# Fitting a nanobody to ribonuclease VapC

A protein surface that mixes nonpolar and charged side chains poses a chemical problem: a binder gains by shielding the nonpolar groups from water, but pays for stripping water from the charges beside them. The site considered here, on the ribonuclease VapC from Bacteroidota, is such a surface, built mostly from helices and loops.

The target sequence is: MNGNSLLLDTNAVLYVLAGDETLAAFLNGKDLYLSIISELELLSYKKLTQKETKAITSFLKELKIEGISEEIKHITINIRKATSLKLPDCIIAATSKALSIPLVTSDKQLGAVEGLDVILYER

The starting binder, a nanobody (VHH), is: EVQVVESGGGLVQPGGSLRLSCAASGFTSSFSNVVIGWYRQAPGNQHERVAIINLLEDTEYPDSVKGRFTISRDNAKNTGYLQMNSLKSEDTAVYYCAARSMLGRYRTYWGQGTQVTVSS

Co-folded model of the target and the binder:
């Protein structure tokens, strides 16, 4: 397990982009990963301005973006069958499990995923 | 190595204005990927954030300075600014710039501070 690496969910990225001090202090010194699904969610919001899109794109280049491998696909399917989570959340959880790095999230429902290492933050 | 240096502090009368600068050096990538914050600390107090400009270029201020302080940046010069207007004696403090870079690892760089004294 990589003790200095964290996977962020989509909302955690939004808080970092906004400059949240509490989350920033927690993430200081860590290597940050993101699922491709979170990248898609961030960049596909219909009301993004050109300035916001540029800022998000520049920021995401500094993160390790993880695609959907065969292992992640398999774990996603199992999580979807075993929980009531929506498919995007299943993919994010599966990415955390496949990489063996903790998932940083504010969504308590992710605690339902067996064997998932979850770090909860409050907003 | 990244360094952050504040300047522009000084002595000013109540109602006056100052413009603080936050000069950054040593960044290897675009300054637009750096979050800039201004903080202050008066003797005996905890530090207080007085302005932030985030990666979405949104700004935020606490009520104590809203309407009087304006944060801005010049990414071509790797410099952030804090325009302080209508200064009051309670604004007297050491002002610090913090730059948060996402280069490889998420890191925060602090300056040494610049003194602002508001006195008649």
């Amino acid at each position: 397990m990589n003790g200095n690496s964290l996977l962020l969910d989509t909302n955690a990225v939004l808080y970092v982009l906004a400059g949240d001090e509490t989350l920033a202090a927690f993430l200081n010194g860590k290597d940050l990963y993101l699922s491709i699904i979170s990248e898609l969610e961030l960049l596909s919001y219909k009301k993004l301005t050109q300035k916001e899109t540029k800022a998000i794109t520049s920021f995401l280049k500094e993160l390790k973006i993880e695609g959907i491998s065969e292992e992640i696909k398999h774990i996603t399917i199992n999580i979807r069958k075993a929980t009531s989570l929506k498919l995007p959340d299943c993919i994010i959880a599966a990415t955390s499990k496949a990489l063996s790095i903790p998932l940083v999230t504010s969504d308590k429902q992710l605690g339902a995923v067996e064997g998932l290492d979850v770090i909860l933050y409050e907003r | 190595e990244v360094q952050v240096v504040e300047s522009g502090g000084g002595l000013v009368q109540p109602g006056g204005s100052l413009r603080l600068s936050c000069a950054a050096s040593g960044f290897t990538s675009s300054f637009s990927n750096v979050v800039i914050g201004w903080y202050r600390q008066a003797p005996g107090n905890q530090h207080e954030r007085v302005a932030i400009i985030n990666l979405l270029e949104d700004t935020e201020y606490p009520d104590s300075v809203k309407g009087r302080f304006t944060i801005s940046r010049d990414n071509a010069k790797n410099t952030g600014y804090l325009q302080m207007n209508s200064l009051k004696s309670e604004d007297t403090a050491v002002y610090y710039c913090a730059a948060r870079s996402m280069l490889g690892r998420y890191r925060t760089y602090w300056g040494q501070g610049t003194q602002v004294t508001v006195s008649s």

Residues are numbered sequentially along each chain, not by an antibody scheme, and CDR1, CDR2 and CDR3 are the nanobody's binding loops. All structures and binding outcomes here come from predictions of the interface, and none has been checked by experiment. Each mutant is made from the current lead, initially the starting binder, and compared with it.

## L55N

What happens when asparagine replaces L55 in the binder's CDR2?

L55N is predicted to weaken binding greatly. The leucine rests against target L17 and F59, and its backbone hydrogen-bonds to that of L17. The mutant cannot be placed reliably on the target. Asparagine is similar in size but polar, so it probably suits this nonpolar patch poorly.

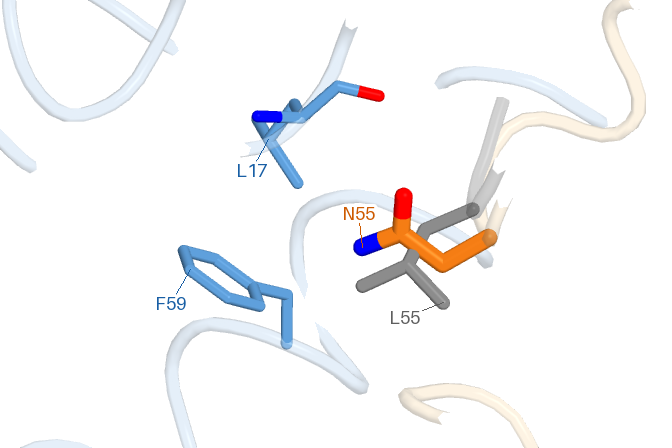
L55N beside target L17 and F59, with the old side chain in gray, the new one in orange and target residues in blue. Dashes in these pictures mark polar contacts in a single prediction; the description keeps to bonds found in a majority of the models.

## E57L

How does the binder fare with leucine in place of E57 in CDR2?

The E57L mutant is expected to be a stronger binder and becomes the current lead. Glutamate forms a salt bridge with target K51; leucine gives this up but still lies against the lysine, and binder N33 gains contact with target F59. An exposed salt bridge may be worth little here, while lysine's long hydrocarbon stem offers a nonpolar partner.

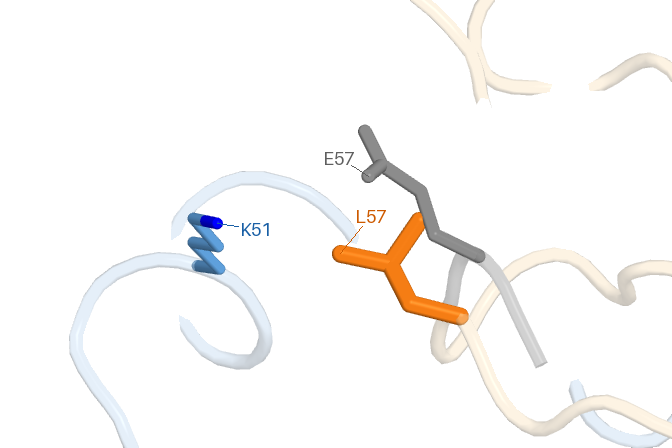
E57L beside target K51.

## Y106F

What follows from removing the hydroxyl of Y106 in the binder's CDR3?

Y106F is predicted to leave binding about the same, so tyrosine stays. Both residues contact target A24, A25 and N28 and make a backbone hydrogen bond to N28, and phenylalanine also reaches E21. The hydroxyl appears to add little in the current lead.

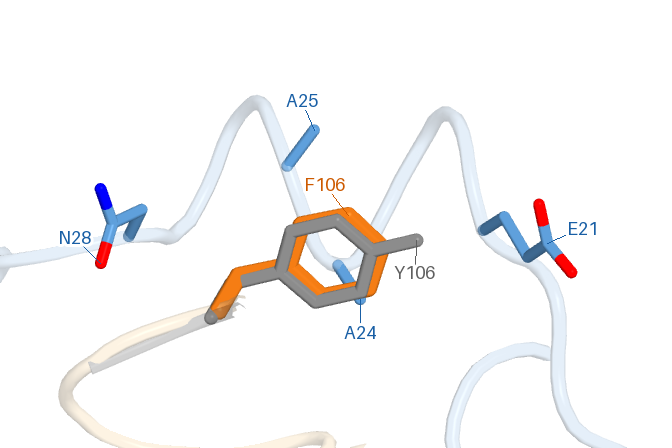
Y106F with target E21, A24, A25 and N28.

## L55D

What does aspartate do at binder position 55?

By the model, the L55D mutant is far less likely to bind. No dependable bound arrangement emerges to replace leucine's contacts with target L17 and F59. Burying a carboxylate against these nonpolar side chains would presumably be costly.

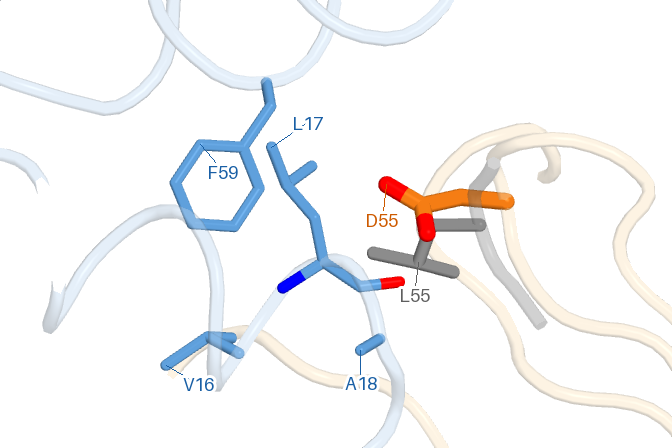
L55D, laid onto the earlier design's pose, with target V16, L17, A18 and F59.

## L55V

How does valine compare with the binder's L55?

The L55V mutant is expected to be a much weaker binder, and its position on the target is uncertain. Valine is nonpolar, but it is shorter than leucine and branches closer to the backbone. This suggests that meeting target L17 and F59 takes a particular reach and shape as well as hydrophobicity.

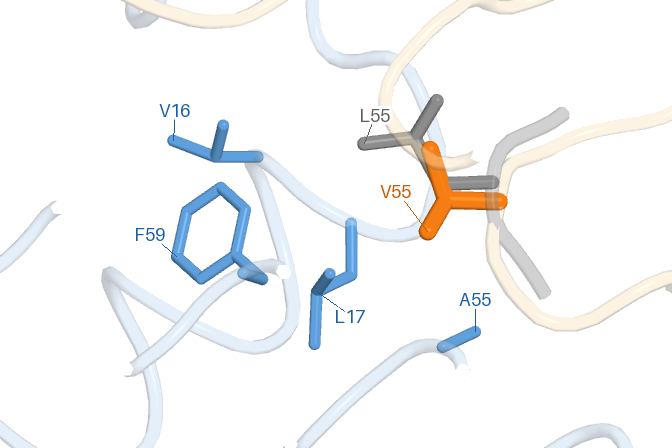
L55V with target V16, L17, A55 and F59.

## Y106R

What is the effect of arginine in place of the binder's Y106?

Y106R is predicted to weaken binding. Arginine keeps the contact with target A25 but loses A24 and N28, including the backbone hydrogen bond. Since phenylalanine preserves these, a flat aromatic ring probably fits here better than a flexible, charged chain.

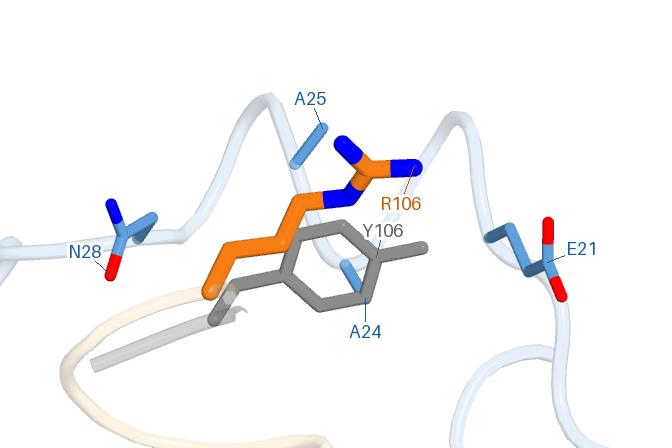
Y106R with target E21, A24, A25 and N28.

## S32R

How does the binder respond when S32 in CDR1 becomes arginine?

The S32R mutant is less likely to bind, by the model. Serine hydrogen-bonds to target S58, whereas arginine only leans against it. The long, charged side chain apparently offers too little to make up for that bond.

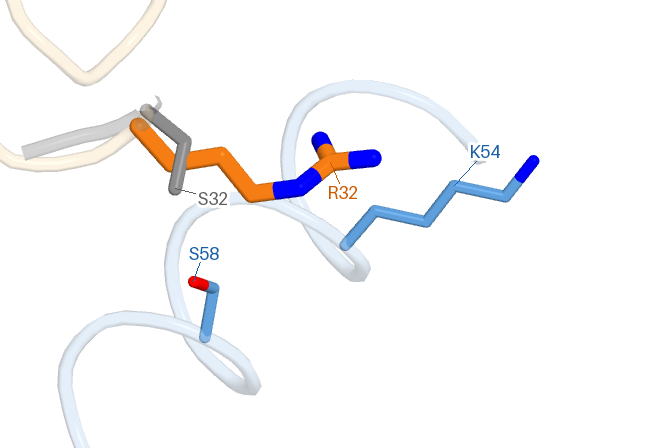
S32R near target K54 and S58.

## L57D

What happens when the binder's L57 becomes aspartate?

The L57D mutant is expected to be a weaker binder. Aspartate only grazes target K51, where leucine makes fuller contact, and the nanobody shifts. Binder N33 gains hydrogen bonds to target S58 and E62, and framework R49 gains a salt bridge to target E21.

In exchange, binder S32 loses its hydrogen bond to S58, and binder N33 and L56 part from target F59 and L17, respectively. As with glutamate, an acid seems to serve this position less well than a nonpolar group.

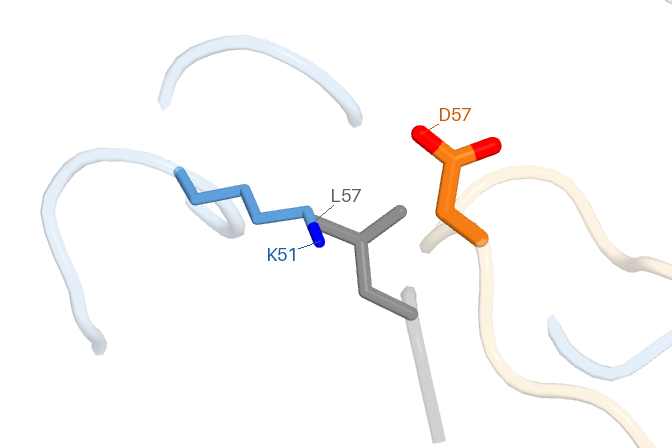
L57D beside target K51.

## N54S

What comes of putting serine in place of N54 in the binder's CDR2?

N54S is predicted to weaken binding sharply. Both residues touch target A18, but only asparagine hydrogen-bonds to its backbone. Serine is probably too short to make this bond, which may help hold the neighboring binder L55 in place.

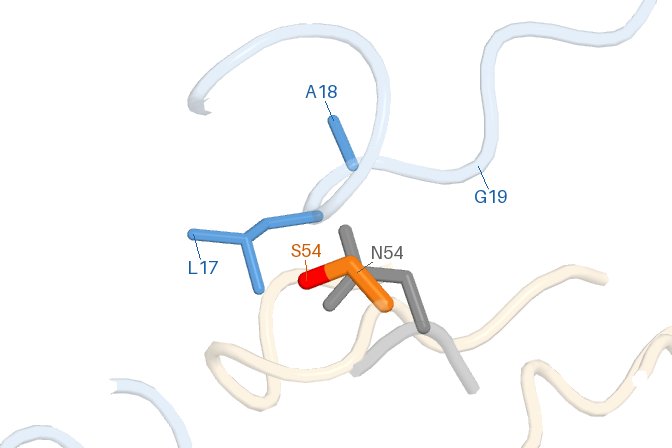
N54S with target L17, A18 and G19.

## L55G

How does glycine perform at binder position 55?

By the model, L55G makes the nanobody far less likely to bind, and no trustworthy complex results. Glycine could in principle keep the backbone hydrogen bond to target L17, but it has no side chain to cover L17 and F59. It may also loosen the loop.

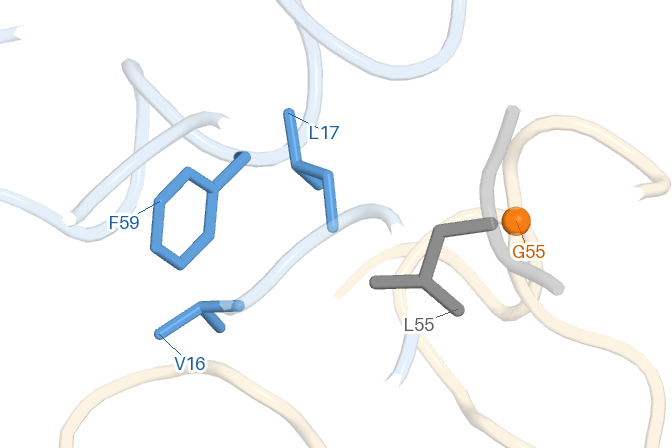
L55G with target V16, L17 and F59.

## R105N

What does exchanging R105 for asparagine do in the binder's CDR3?

R105N is predicted to strengthen binding, and it joins E57L in the current lead. Before and after the change, this residue only brushes target N28, so its own contacts do not explain the gain. Binder M102 does pick up contact with target D20, which hints at an indirect effect on how the loop settles.

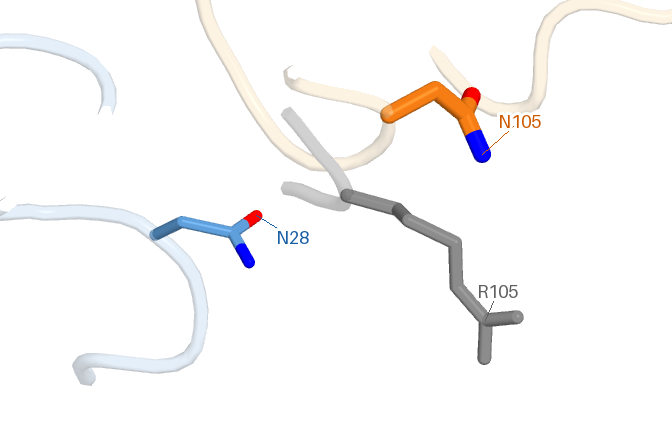
R105N near target N28.

## M102L

What happens when leucine replaces M102 in the binder's CDR3?

The M102L mutant is expected to be a much weaker binder. In the current lead, methionine lies across target V16, G19, D20 and A24; with leucine, the binder finds no reliable placement. A branched side chain may be unable to follow the contour that slender, flexible methionine fits.

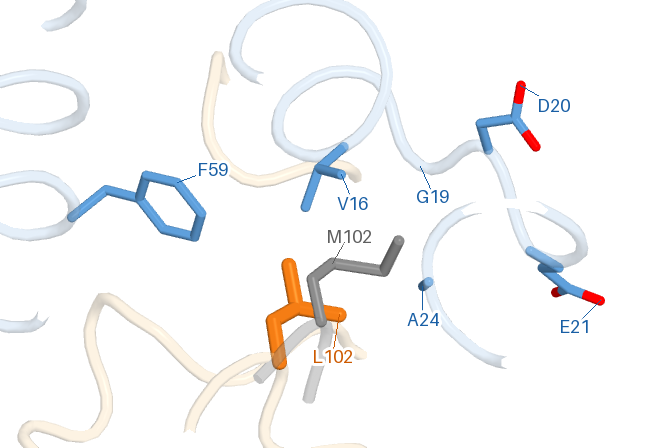
M102L with target V16, G19, D20, E21, A24 and F59.

## M102T

How does threonine compare with the binder's M102?

M102T is predicted to weaken binding greatly. The bound geometry is too uncertain to assign new contacts. Threonine is short, branched and polar, so it probably cannot span the surface around target V16 and A24 as methionine does.

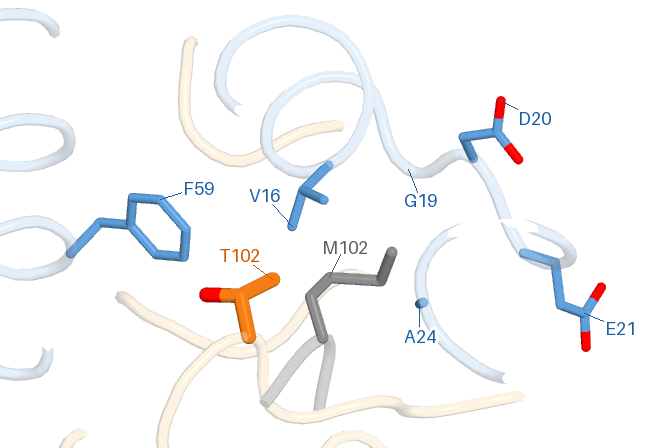
M102T with target V16, G19, D20, E21, A24 and F59.

## L55Y

What is the effect of tyrosine at binder position 55?

The L55Y mutant is far less likely to bind, by the model, and has no well-defined seat on the target. Its ring may be too bulky for the space by target L17 and F59. Together with the smaller and polar replacements, this points to a close fit for leucine.

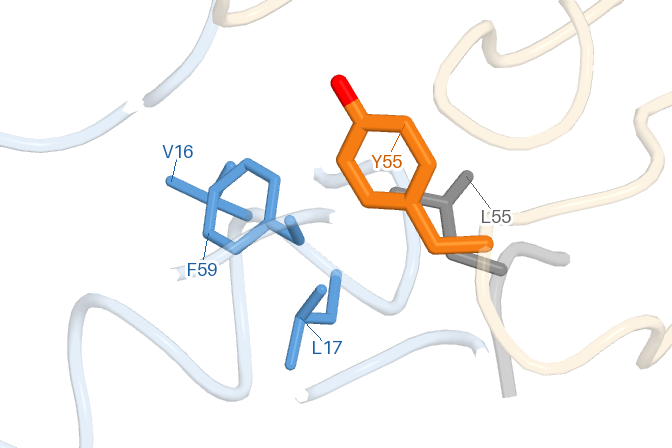
L55Y with target V16, L17 and F59.

## G104D

What follows when G104 in the binder's CDR3 becomes aspartate?

A much weaker binder is expected from G104D. Glycine scarcely meets target N28, and the mutant cannot be positioned with confidence, so direct contacts offer no explanation. The loop may need glycine's backbone freedom, or the added charge may be unwelcome near an acidic stretch of the target.

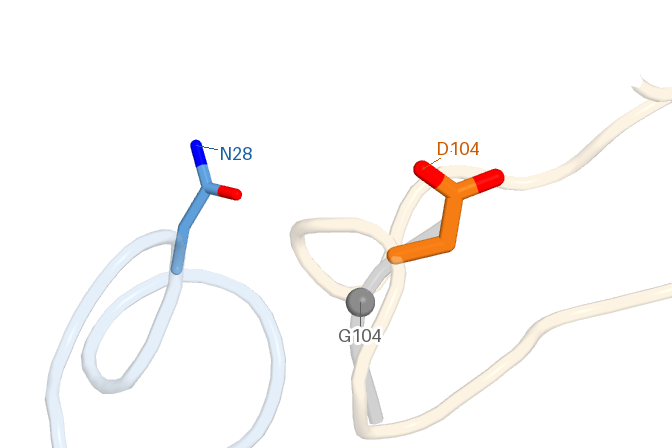
G104D near target N28.

## S32Y

How does the binder fare with tyrosine in place of S32?

S32Y leaves predicted binding essentially unchanged, and serine is kept. Tyrosine trades the hydrogen bond to target S58 for packing against K54 and S58, while binder M102 loses contact with target D20. The ring's broader contact may offset these losses, a compensation that arginine seems to lack.

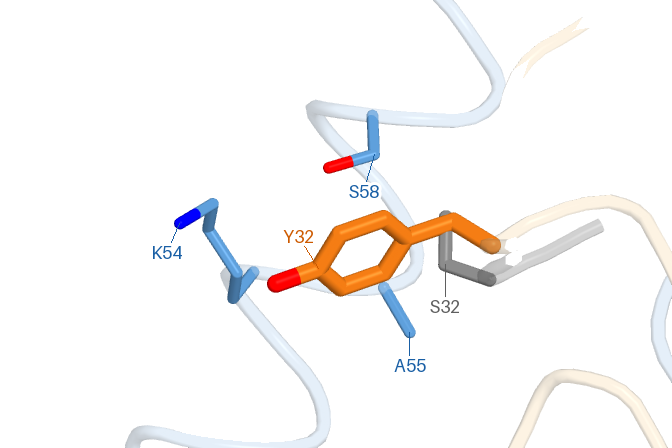
S32Y with target K54, A55 and S58.

## R100V

What does valine do in place of R100 in the binder's CDR3?

R100V is predicted to strengthen binding and is carried into the current lead. The salt bridge to target E21 disappears, but valine still touches that residue. Binder M102 and Y106 now contact E21 too, and Y106 hydrogen-bonds to it. Removing the long arginine plausibly lets these neighbors close around the glutamate.

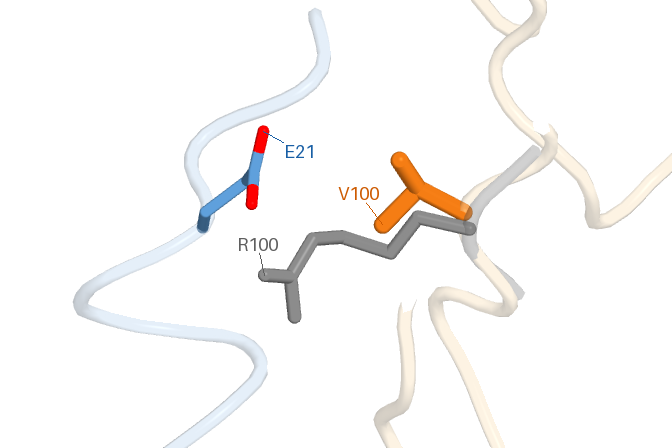
R100V beside target E21.

## L57V

What happens when the binder's L57 becomes valine?

The L57V mutant is expected to bind about as well as the current lead, which keeps leucine. Valine makes only glancing contact with target K51, as aspartate does, yet without the penalty. Nonpolar character may therefore matter more here than close packing on the lysine.

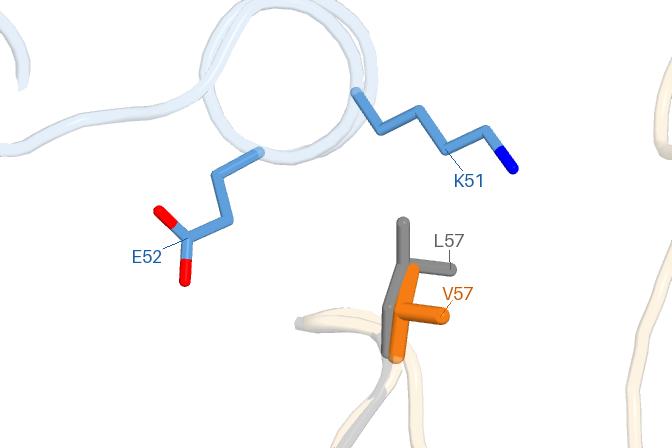
L57V near target K51 and E52.

## E57L/R100V/R105N

The best design overall is E57L/R100V/R105N. It is expected to be a much stronger binder than the starting nanobody, and its interface is modelled with confidence.

Its sequence is: EVQVVESGGGLVQPGGSLRLSCAASGFTSSFSNVVIGWYRQAPGNQHERVAIINLLLDTEYPDSVKGRFTISRDNAKNTGYLQMNSLKSEDTAVYYCAAVSMLGNYRTYWGQGTQVTVSS

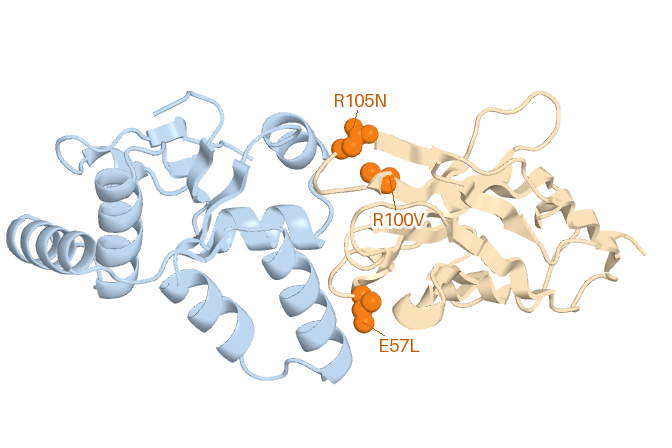
The whole final complex, with the target in pale blue, the binder in pale orange and the side chains of E57L/R100V/R105N as orange spheres.

## What this target wants from a binder

The predictions favor an interface carried by CDR2 and CDR3. In CDR2, they call for leucine at 55 against target L17 and F59, asparagine at 54 to bond with the backbone of target A18, and a nonpolar leucine or valine at 57 near target K51.

In CDR3, they favor methionine at 102, lying across the target surface from V16 to A24, and an aromatic ring at 106 beside target A24, A25 and N28. Phenylalanine matches tyrosine there before R100V, but is untested once Y106 hydrogen-bonds to target E21. Glycine is preferred at 104, valine at 100 and asparagine at 105. In CDR1, position 32 accepts serine or tyrosine.

The changes to avoid, by these predictions, are replacements of binder L55 or M102, even with other nonpolar residues, along with serine at 54, acids at 57 or 104, and arginine at 32, 100, 105 or 106. Pairing target K51 or E21 with an opposite charge appears unnecessary: the modelled site favors well-shaped nonpolar contact supported by precisely placed hydrogen bonds.